# Shaping a minibinder for Babesia glutaredoxin-1

A tyrosine sits beside a proline, flanked by cysteines, in the Cys-Pro-Tyr-Cys motif of glutaredoxin-1 from Babesia. This protein is our target, and an 87-residue helical minibinder lies across the motif and the neighboring surface. All structures and binding effects here come from calculation, not experiment.

Target sequence: METAEISAWINDHLAKSKVVVFSRSTCPYCVKASGILMGEAPSDVTIVDLDDNPNRPAIMEYFRETTGAATVPRVFIGGKFYGDCSKTVSTLQSGELRKALQNAGCHLK

Starting binder: GEESFFRFLEFLAEEPGALSRALQNADREYEEMSEEEWEEHREFYREEIREYRRLARRNPNFSRFARRYLRMLEEALRKLERVMRRR

Predicted complex (target, then binder):
């Protein structure tokens, strides 16, 4: 799959939900980050499962180039890259996560 | 603060299948992982268990919810270690 096609696919997901988590179901960091985000704004979170996606190597290389790492989770809030699990946890603790979700227009629980 | 984790723990308690589904898929994924990836996941589970045991001791209000998450983590660690032993 070409880079332009990968970018379009990702941006389509980002346009549909205020919070998007690119994830692998067996990754415990993904489970934790997704659970945190679902706990805060359950109606605004989409989890995009890459497990059986044949384009996963290309998607992960795109993330390496655009976000700095070919790892999951890749968390996006308001269409912008937010961070990984560590960022999600630390900003949950500080209160910055709720502010970011609020600024993106999420309905907070 | 510690209160911020309540919504996370409450979500897991209301949706216990999220981690169970991850465990059901994990056997295939764990069997195909490198030993380095196994150790990374093992270390995550061990650190998480230590942290949430500590949290549950410090704050009784979290005890019930933290206990459910701890059981999920312990089950995941046992499953991973079973796969590691077969290799």

Each mutant is built on the best design so far and compared with it. Changes are always to the binder, and target residues are identified as such.

## 1. Phe44Ile

Phe44Ile brings a large predicted loss. Phe44, on the binder's third helix, lies against the target's Pro28 and Tyr29, and the mutant has no reliable docked arrangement. A flat aromatic face probably covers those rings better than a short, branched side chain can.

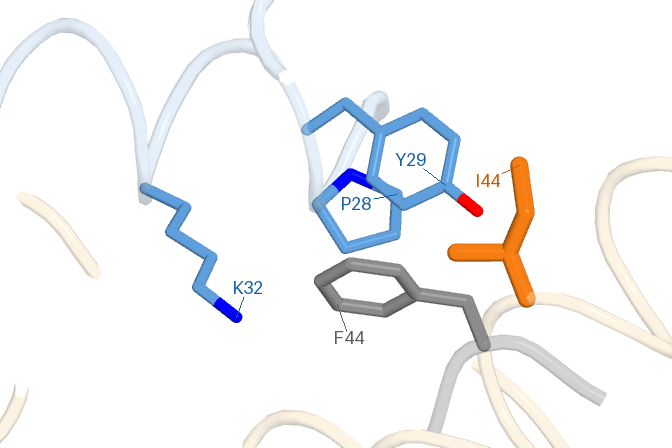
Phe44Ile near target Pro28, Tyr29 and Lys32, with the old side chain gray, the new one orange and target residues blue. Dashes in these pictures mark polar contacts in a single prediction; some don't hold up in repeat predictions, and the text doesn't count them.

## 2. Asn25Ile + Tyr45Leu + Glu48Tyr + Tyr52Trp

This combination ranks far lower. Originally, Asn25 hydrogen-bonds to target Ser25, Tyr45 rests on target Pro28, and Glu48 forms a salt bridge with target Lys32, which Tyr52 grazes. The mutant cannot be placed with confidence. Removing polar partners may hurt, but no single change can be blamed.

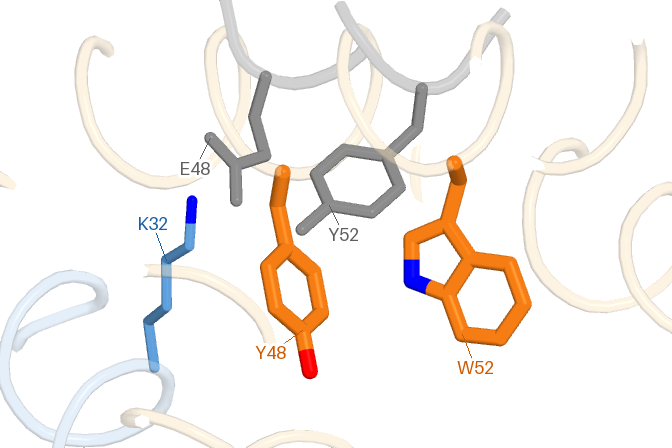
Glu48Tyr and Tyr52Trp near target Lys32, laid onto the earlier design's pose.

## 3. Arg7Tyr

Arg7Tyr is strongly disfavored by the calculation. From the first helix, Arg7 meets the target's Gly39, Glu40 and Arg98, making a salt bridge with the glutamate. Tyrosine cannot keep that charge pair, a plausible reason why docking becomes uncertain.

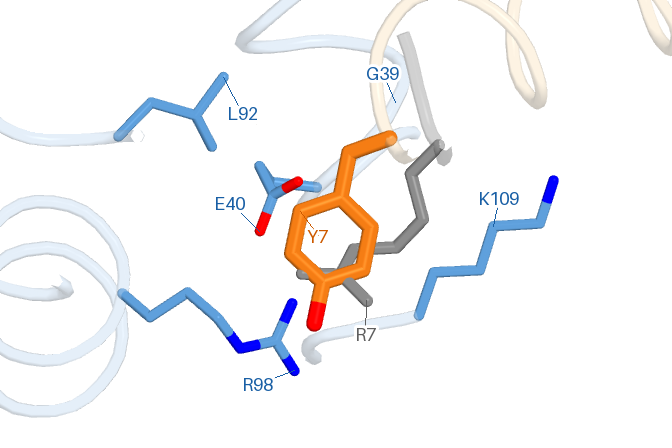
Arg7Tyr laid onto the earlier pose, with target Gly39, Glu40, Leu92, Arg98 and Lys109.

## 4. Glu10Asp

With Glu10Asp, predicted binding is much weaker, and no dependable pose emerges. Glu10, on the first helix, only brushes target Lys109, and aspartate keeps its charge. The contacts do not explain so large an effect.

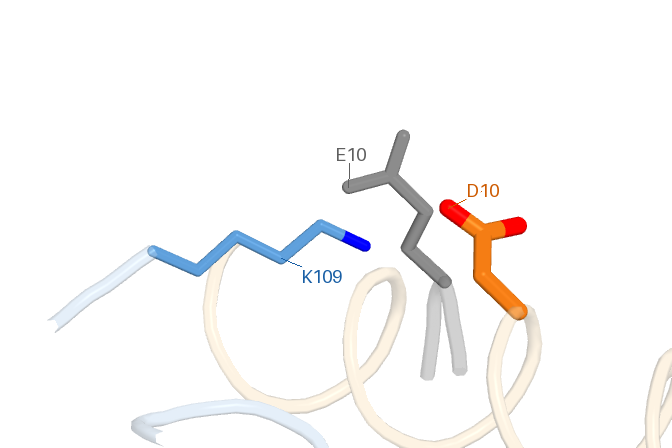
Glu10Asp near target Lys109.

## 5. Glu40Phe

Glu40Phe is expected to be a much weaker binder. The binder's Glu40, on the third helix, makes only glancing contact with target Tyr29. A bulky, nonpolar ring may fit this edge poorly, though the mutant's placement is too uncertain to tell.

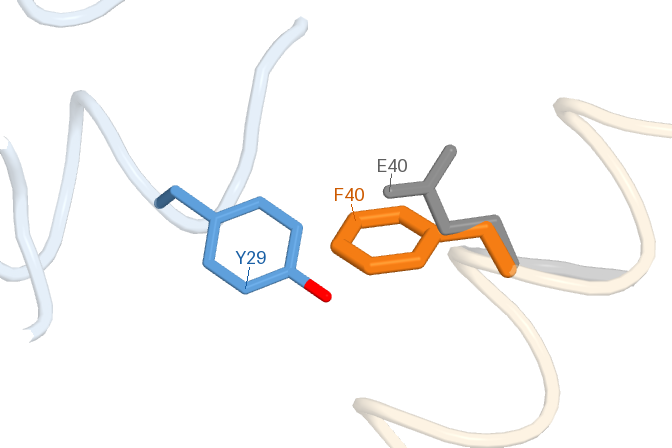
Glu40Phe beside target Tyr29, laid onto the earlier pose.

## 6. Ser4Phe + Phe11Tyr + Tyr52Phe + Tyr69Asp

Together these give a large predicted loss, with no trustworthy pose. Beforehand, Ser4 touches target Leu92, Phe11 covers target Gly35 and Met38, and Tyr52 and Tyr69 skim target Lys32. Extra bulk at position 4 or a new charge at 69 could be responsible, but the effects cannot be separated.

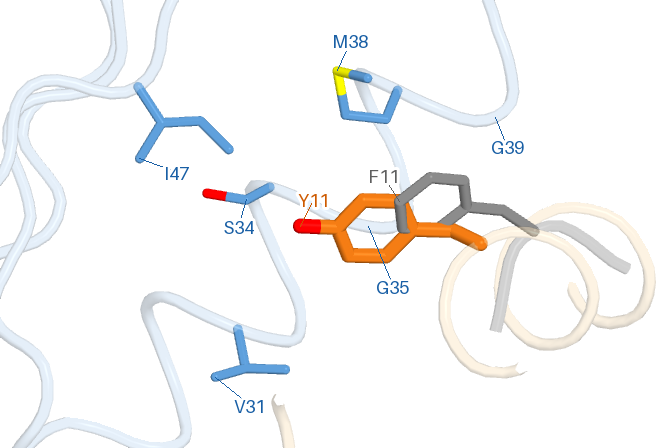
Phe11Tyr among target Val31, Ser34, Gly35, Met38, Gly39 and Ile47.

## 7. Arg7Glu

Arg7Glu ranks far lower and leaves the docking unresolved. Glutamate might suit the target's nearby Arg98, but it replaces the salt bridge to target Glu40 with likely repulsion. As with tyrosine, losing that bridge may be the main cost.

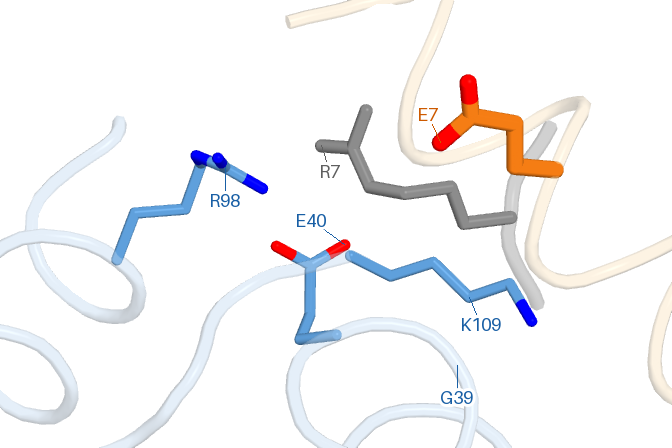
Arg7Glu with target Gly39, Glu40, Arg98 and Lys109.

## 8. Tyr52Glu

The calculation disfavors Tyr52Glu. Tyr52, on the third helix, has only marginal contact with target Lys32. An acid could in principle pair with that lysine, yet no convincing pose results. The contacts leave this loss unexplained.

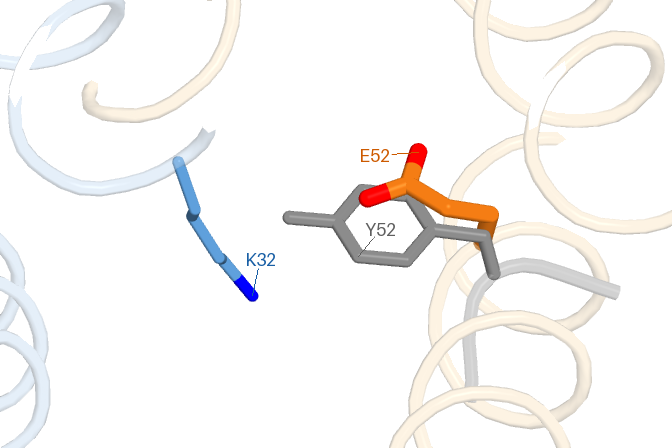
Tyr52Glu near target Lys32.

## 9. Met72Tyr

Met72Tyr brings a large predicted gain. Met72, on the fourth helix, has no lasting contact with the target, whereas tyrosine reaches the target's Val31. Its broad, rigid ring probably covers nonpolar surface that methionine leaves open. This becomes the best design so far.

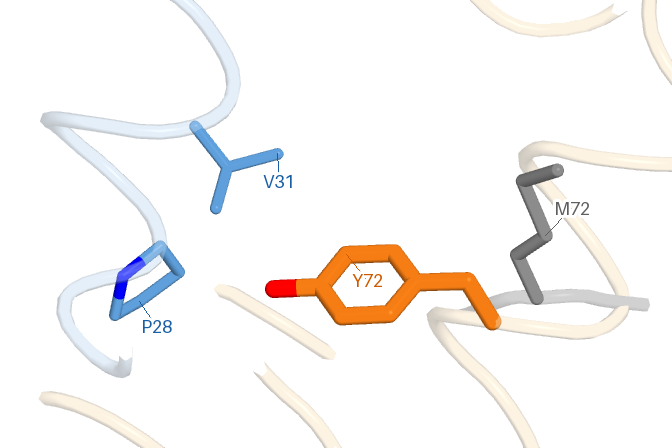
Met72Tyr with target Pro28 and Val31.

## 10. Ala18Ile + Glu29Asp + Glu40Ser + His41Tyr

This mutant is expected to be a stronger binder. On the second helix, Ile18 reaches target Val31 and Ile47, where alanine made no steady contact. Asp29 gives up glutamate's salt bridge with target Arg24 and hydrogen-bonds to target Thr26, while staying close to the like-charged target Asp51.

On the third helix, Ser40 turns a faint contact with target Tyr29 into a hydrogen bond. Tyr41 extends histidine's contact with target Pro28 to the adjacent Cys27 and Tyr29. Elsewhere, binder Arg21 gains a salt bridge with target Asp51, and binder Phe44 reaches target Lys32.

Fuller nonpolar coverage and new hydrogen bonds plausibly help, though no change earns the credit alone. All four are carried forward.

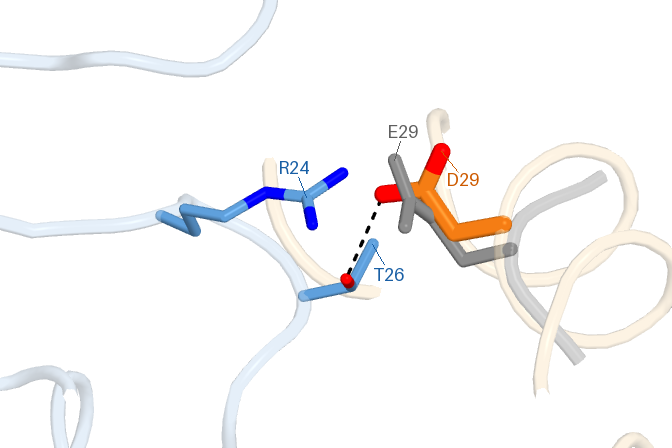
Glu29Asp with target Arg24 and Thr26.

## 11. Phe8Met

Phe8Met leaves predicted binding about the same. Methionine keeps the ring's contacts with target Lys32, Gly35 and Ile36, while binder Leu12 takes over from Phe11 against that glycine. This first-helix position apparently needs no aromatic ring. With no gain, Phe8 stays.

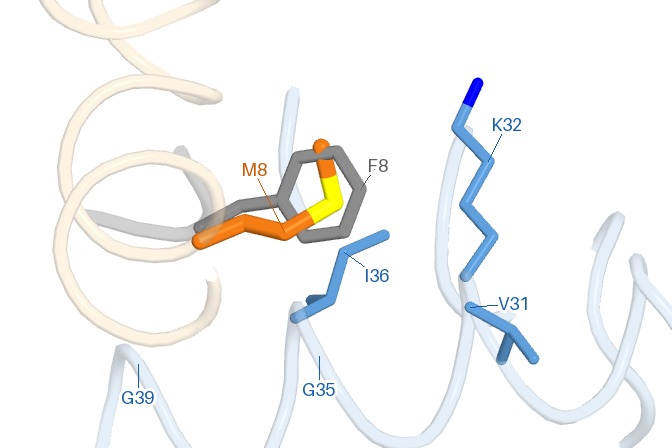
Phe8Met with target Val31, Lys32, Gly35, Ile36 and Gly39.

## 12. Asn59Asp

Asn59Asp ranks level with the best design so far and is not kept. Neither residue makes a steady target contact from this loop, so the added charge presumably has little to act on.

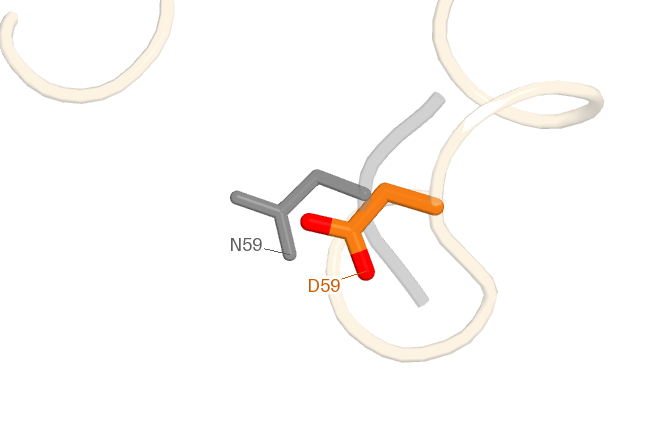
Asn59Asp, with no target residue close enough to draw.

## 13. Phe5Ile + Phe8Met + Ile18Met + Glu29 restored (Asp29Glu)

The calculation finds little difference for this combination. Ile5 loses phenylalanine's contacts with target Val89, Leu92 and Gln93. Met8 keeps target Gly35 and Ile36 but leaves Lys32, and Met18 keeps target Val31 while trading Ile47 for Ser34.

Glu29 exchanges the hydrogen bond to target Thr26 for the old salt bridge with target Arg24. Binder Glu10 pairs with target Lys109, while binder Arg21 loses its bridges to target Asp49 and Asp51. Gains and losses may cancel, and nothing is carried forward.

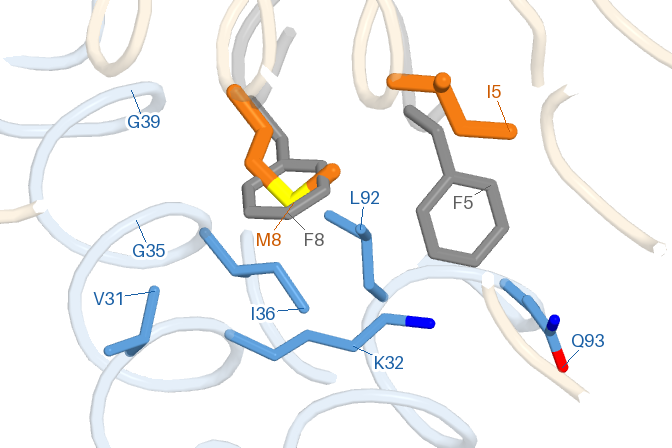
Phe8Met and Phe5Ile with target Val31, Lys32, Gly35, Ile36, Gly39, Leu92 and Gln93.

## 14. Tyr45Phe

Tyr45Phe gives no appreciable predicted gain or loss. Both rings rest against target Pro28, suggesting that the hydroxyl contributes little. Tyr45 remains.

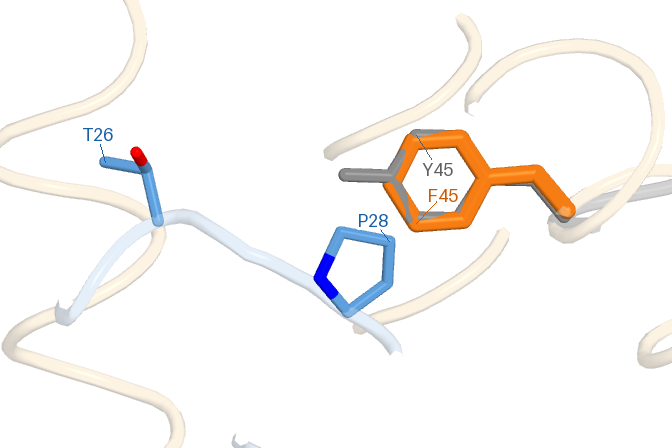
Tyr45Phe near target Thr26 and Pro28.

## 15. Arg7Val + Arg21Gln + Tyr45Leu + Tyr72Leu

Predicted binding is far weaker for this mutant, which cannot be reliably docked. It removes the charges that pair Arg7 with target Glu40 and Arg21 with target Asp49 and Asp51. It also takes aromatic rings away from target Pro28 and Val31. The loss fits earlier results at positions 7 and 72, but each change's share is unknown.

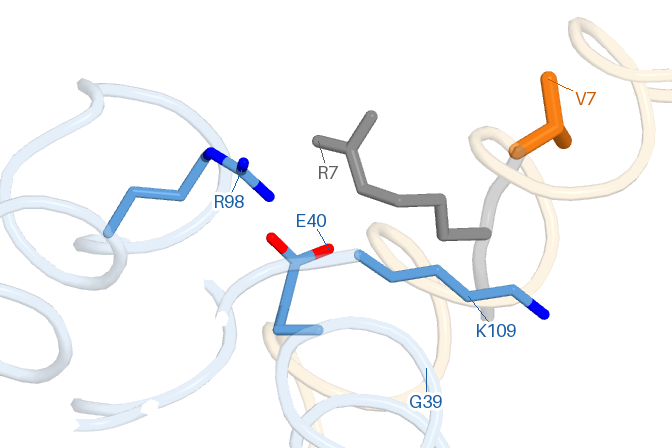
Arg7Val laid onto the earlier pose, with target Gly39, Glu40, Arg98 and Lys109.

## 16. Ser4Arg + Arg7Gln + Ala22Asn + Phe44Tyr

This set ranks lower. Arg4 keeps target Leu92 and adds a hydrogen bond to the backbone of target Gln93. Gln7 bonds to the backbone of target Lys109 but loses the salt bridge with target Glu40. Asn22 hydrogen-bonds to the backbone of target Ser25 and Thr26, which alanine only grazed. Tyr44 stays on target Pro28 and Tyr29 but leaves Lys32.

Elsewhere, binder Phe5 and Tyr52 gain contact with target Lys32, and binder Glu10 pairs with target Lys109. However, Ile18 parts from target Val31 and Ile47, and Arg21 from target Asp51. The added contacts seem not to repay the lost salt bridges and nonpolar coverage.

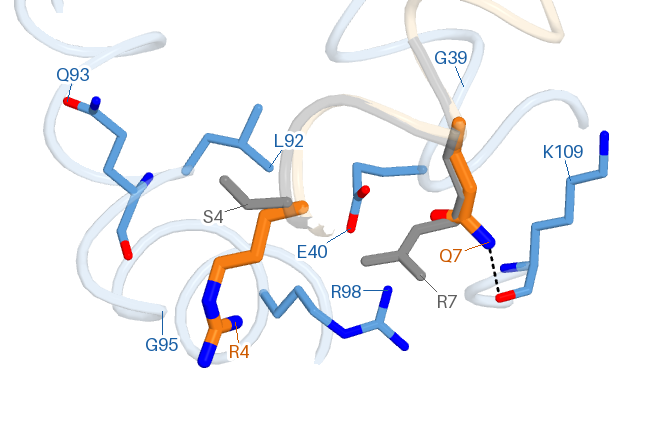
Arg7Gln and Ser4Arg with target Gly39, Glu40, Leu92, Gln93, Gly95, Arg98 and Lys109.

## 17. Phe8Ser

Phe8Ser is expected to bind about as well as the best design so far. Serine loses target Lys32 but still touches target Ile36 and hydrogen-bonds to the backbone there and at Gly35. Binder Leu12 again replaces Phe11 against that glycine. These adjustments may offset the missing ring, and the change is not adopted.

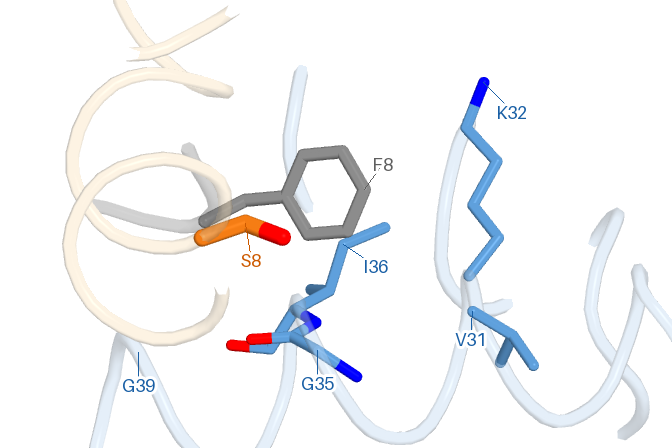
Phe8Ser with target Val31, Lys32, Gly35, Ile36 and Gly39.

## 18. Leu12Phe

Leu12Phe makes little difference to the ranking. Leucine, on the first helix, only skims target Gly35, while phenylalanine lies against both it and target Val31. The extra contact brings no clear predicted benefit, perhaps because Ile18 and Tyr72 already cover that valine. Leu12 stays.

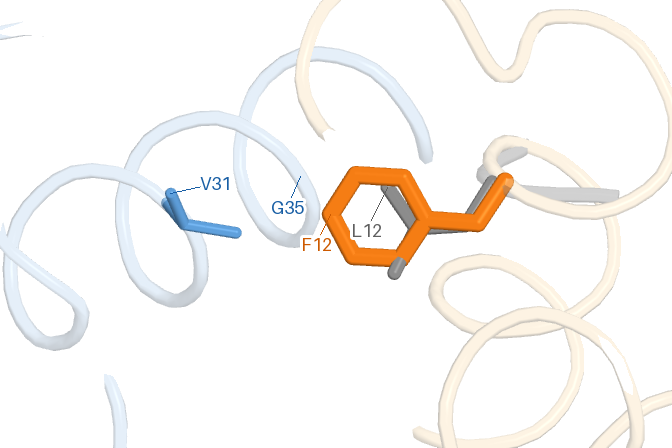
Leu12Phe with target Val31 and Gly35.

## What this target wants

The best design overall is mutant 10, carrying Ala18Ile + Glu29Asp + Glu40Ser + His41Tyr + Met72Tyr. It has a confidently modelled interface and ranks far above the start.

Final binder: GEESFFRFLEFLAEEPGILSRALQNADRDYEEMSEEEWESYREFYREEIREYRRLARRNPNFSRFARRYLRYLEEALRKLERVMRRR

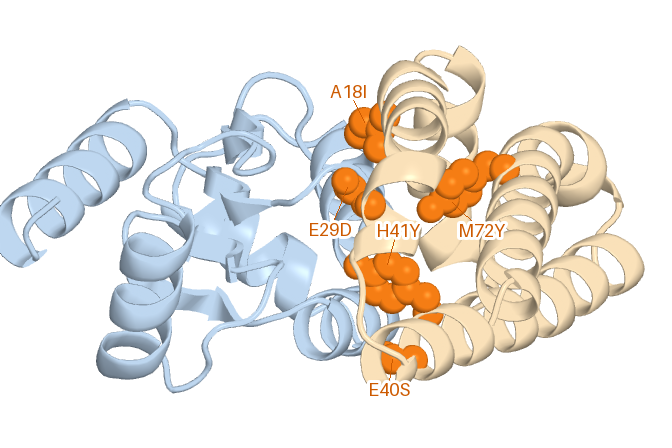
The whole final complex, with the target pale blue, the binder pale orange and side chains that differ from the start as orange spheres.

The predictions favor nonpolar coverage of the target's Val31 and of its Pro28 and Tyr29. The clearest evidence is for Tyr72 against the valine and Phe44 against the motif. Position 45 accepts either tyrosine or phenylalanine. Ile18, Tyr41 and the small hydrogen-bonding Asp29 and Ser40 are favored as a group.

Around this patch, the predictions favor keeping Arg7 opposite target Glu40, since every mutant that replaces it ranks lower. The best design also pairs Arg21 with target Asp49 and Asp51, and Glu48 with target Lys32, though neither position is tested alone. Positions 8, 12 and 59 tolerate the changes tried.

The calculation argues against isoleucine at binder position 44, phenylalanine at 40, aspartate at 10 and glutamate at 52. The last three replace residues with only faint target contact, so a peripheral position is not necessarily free to change.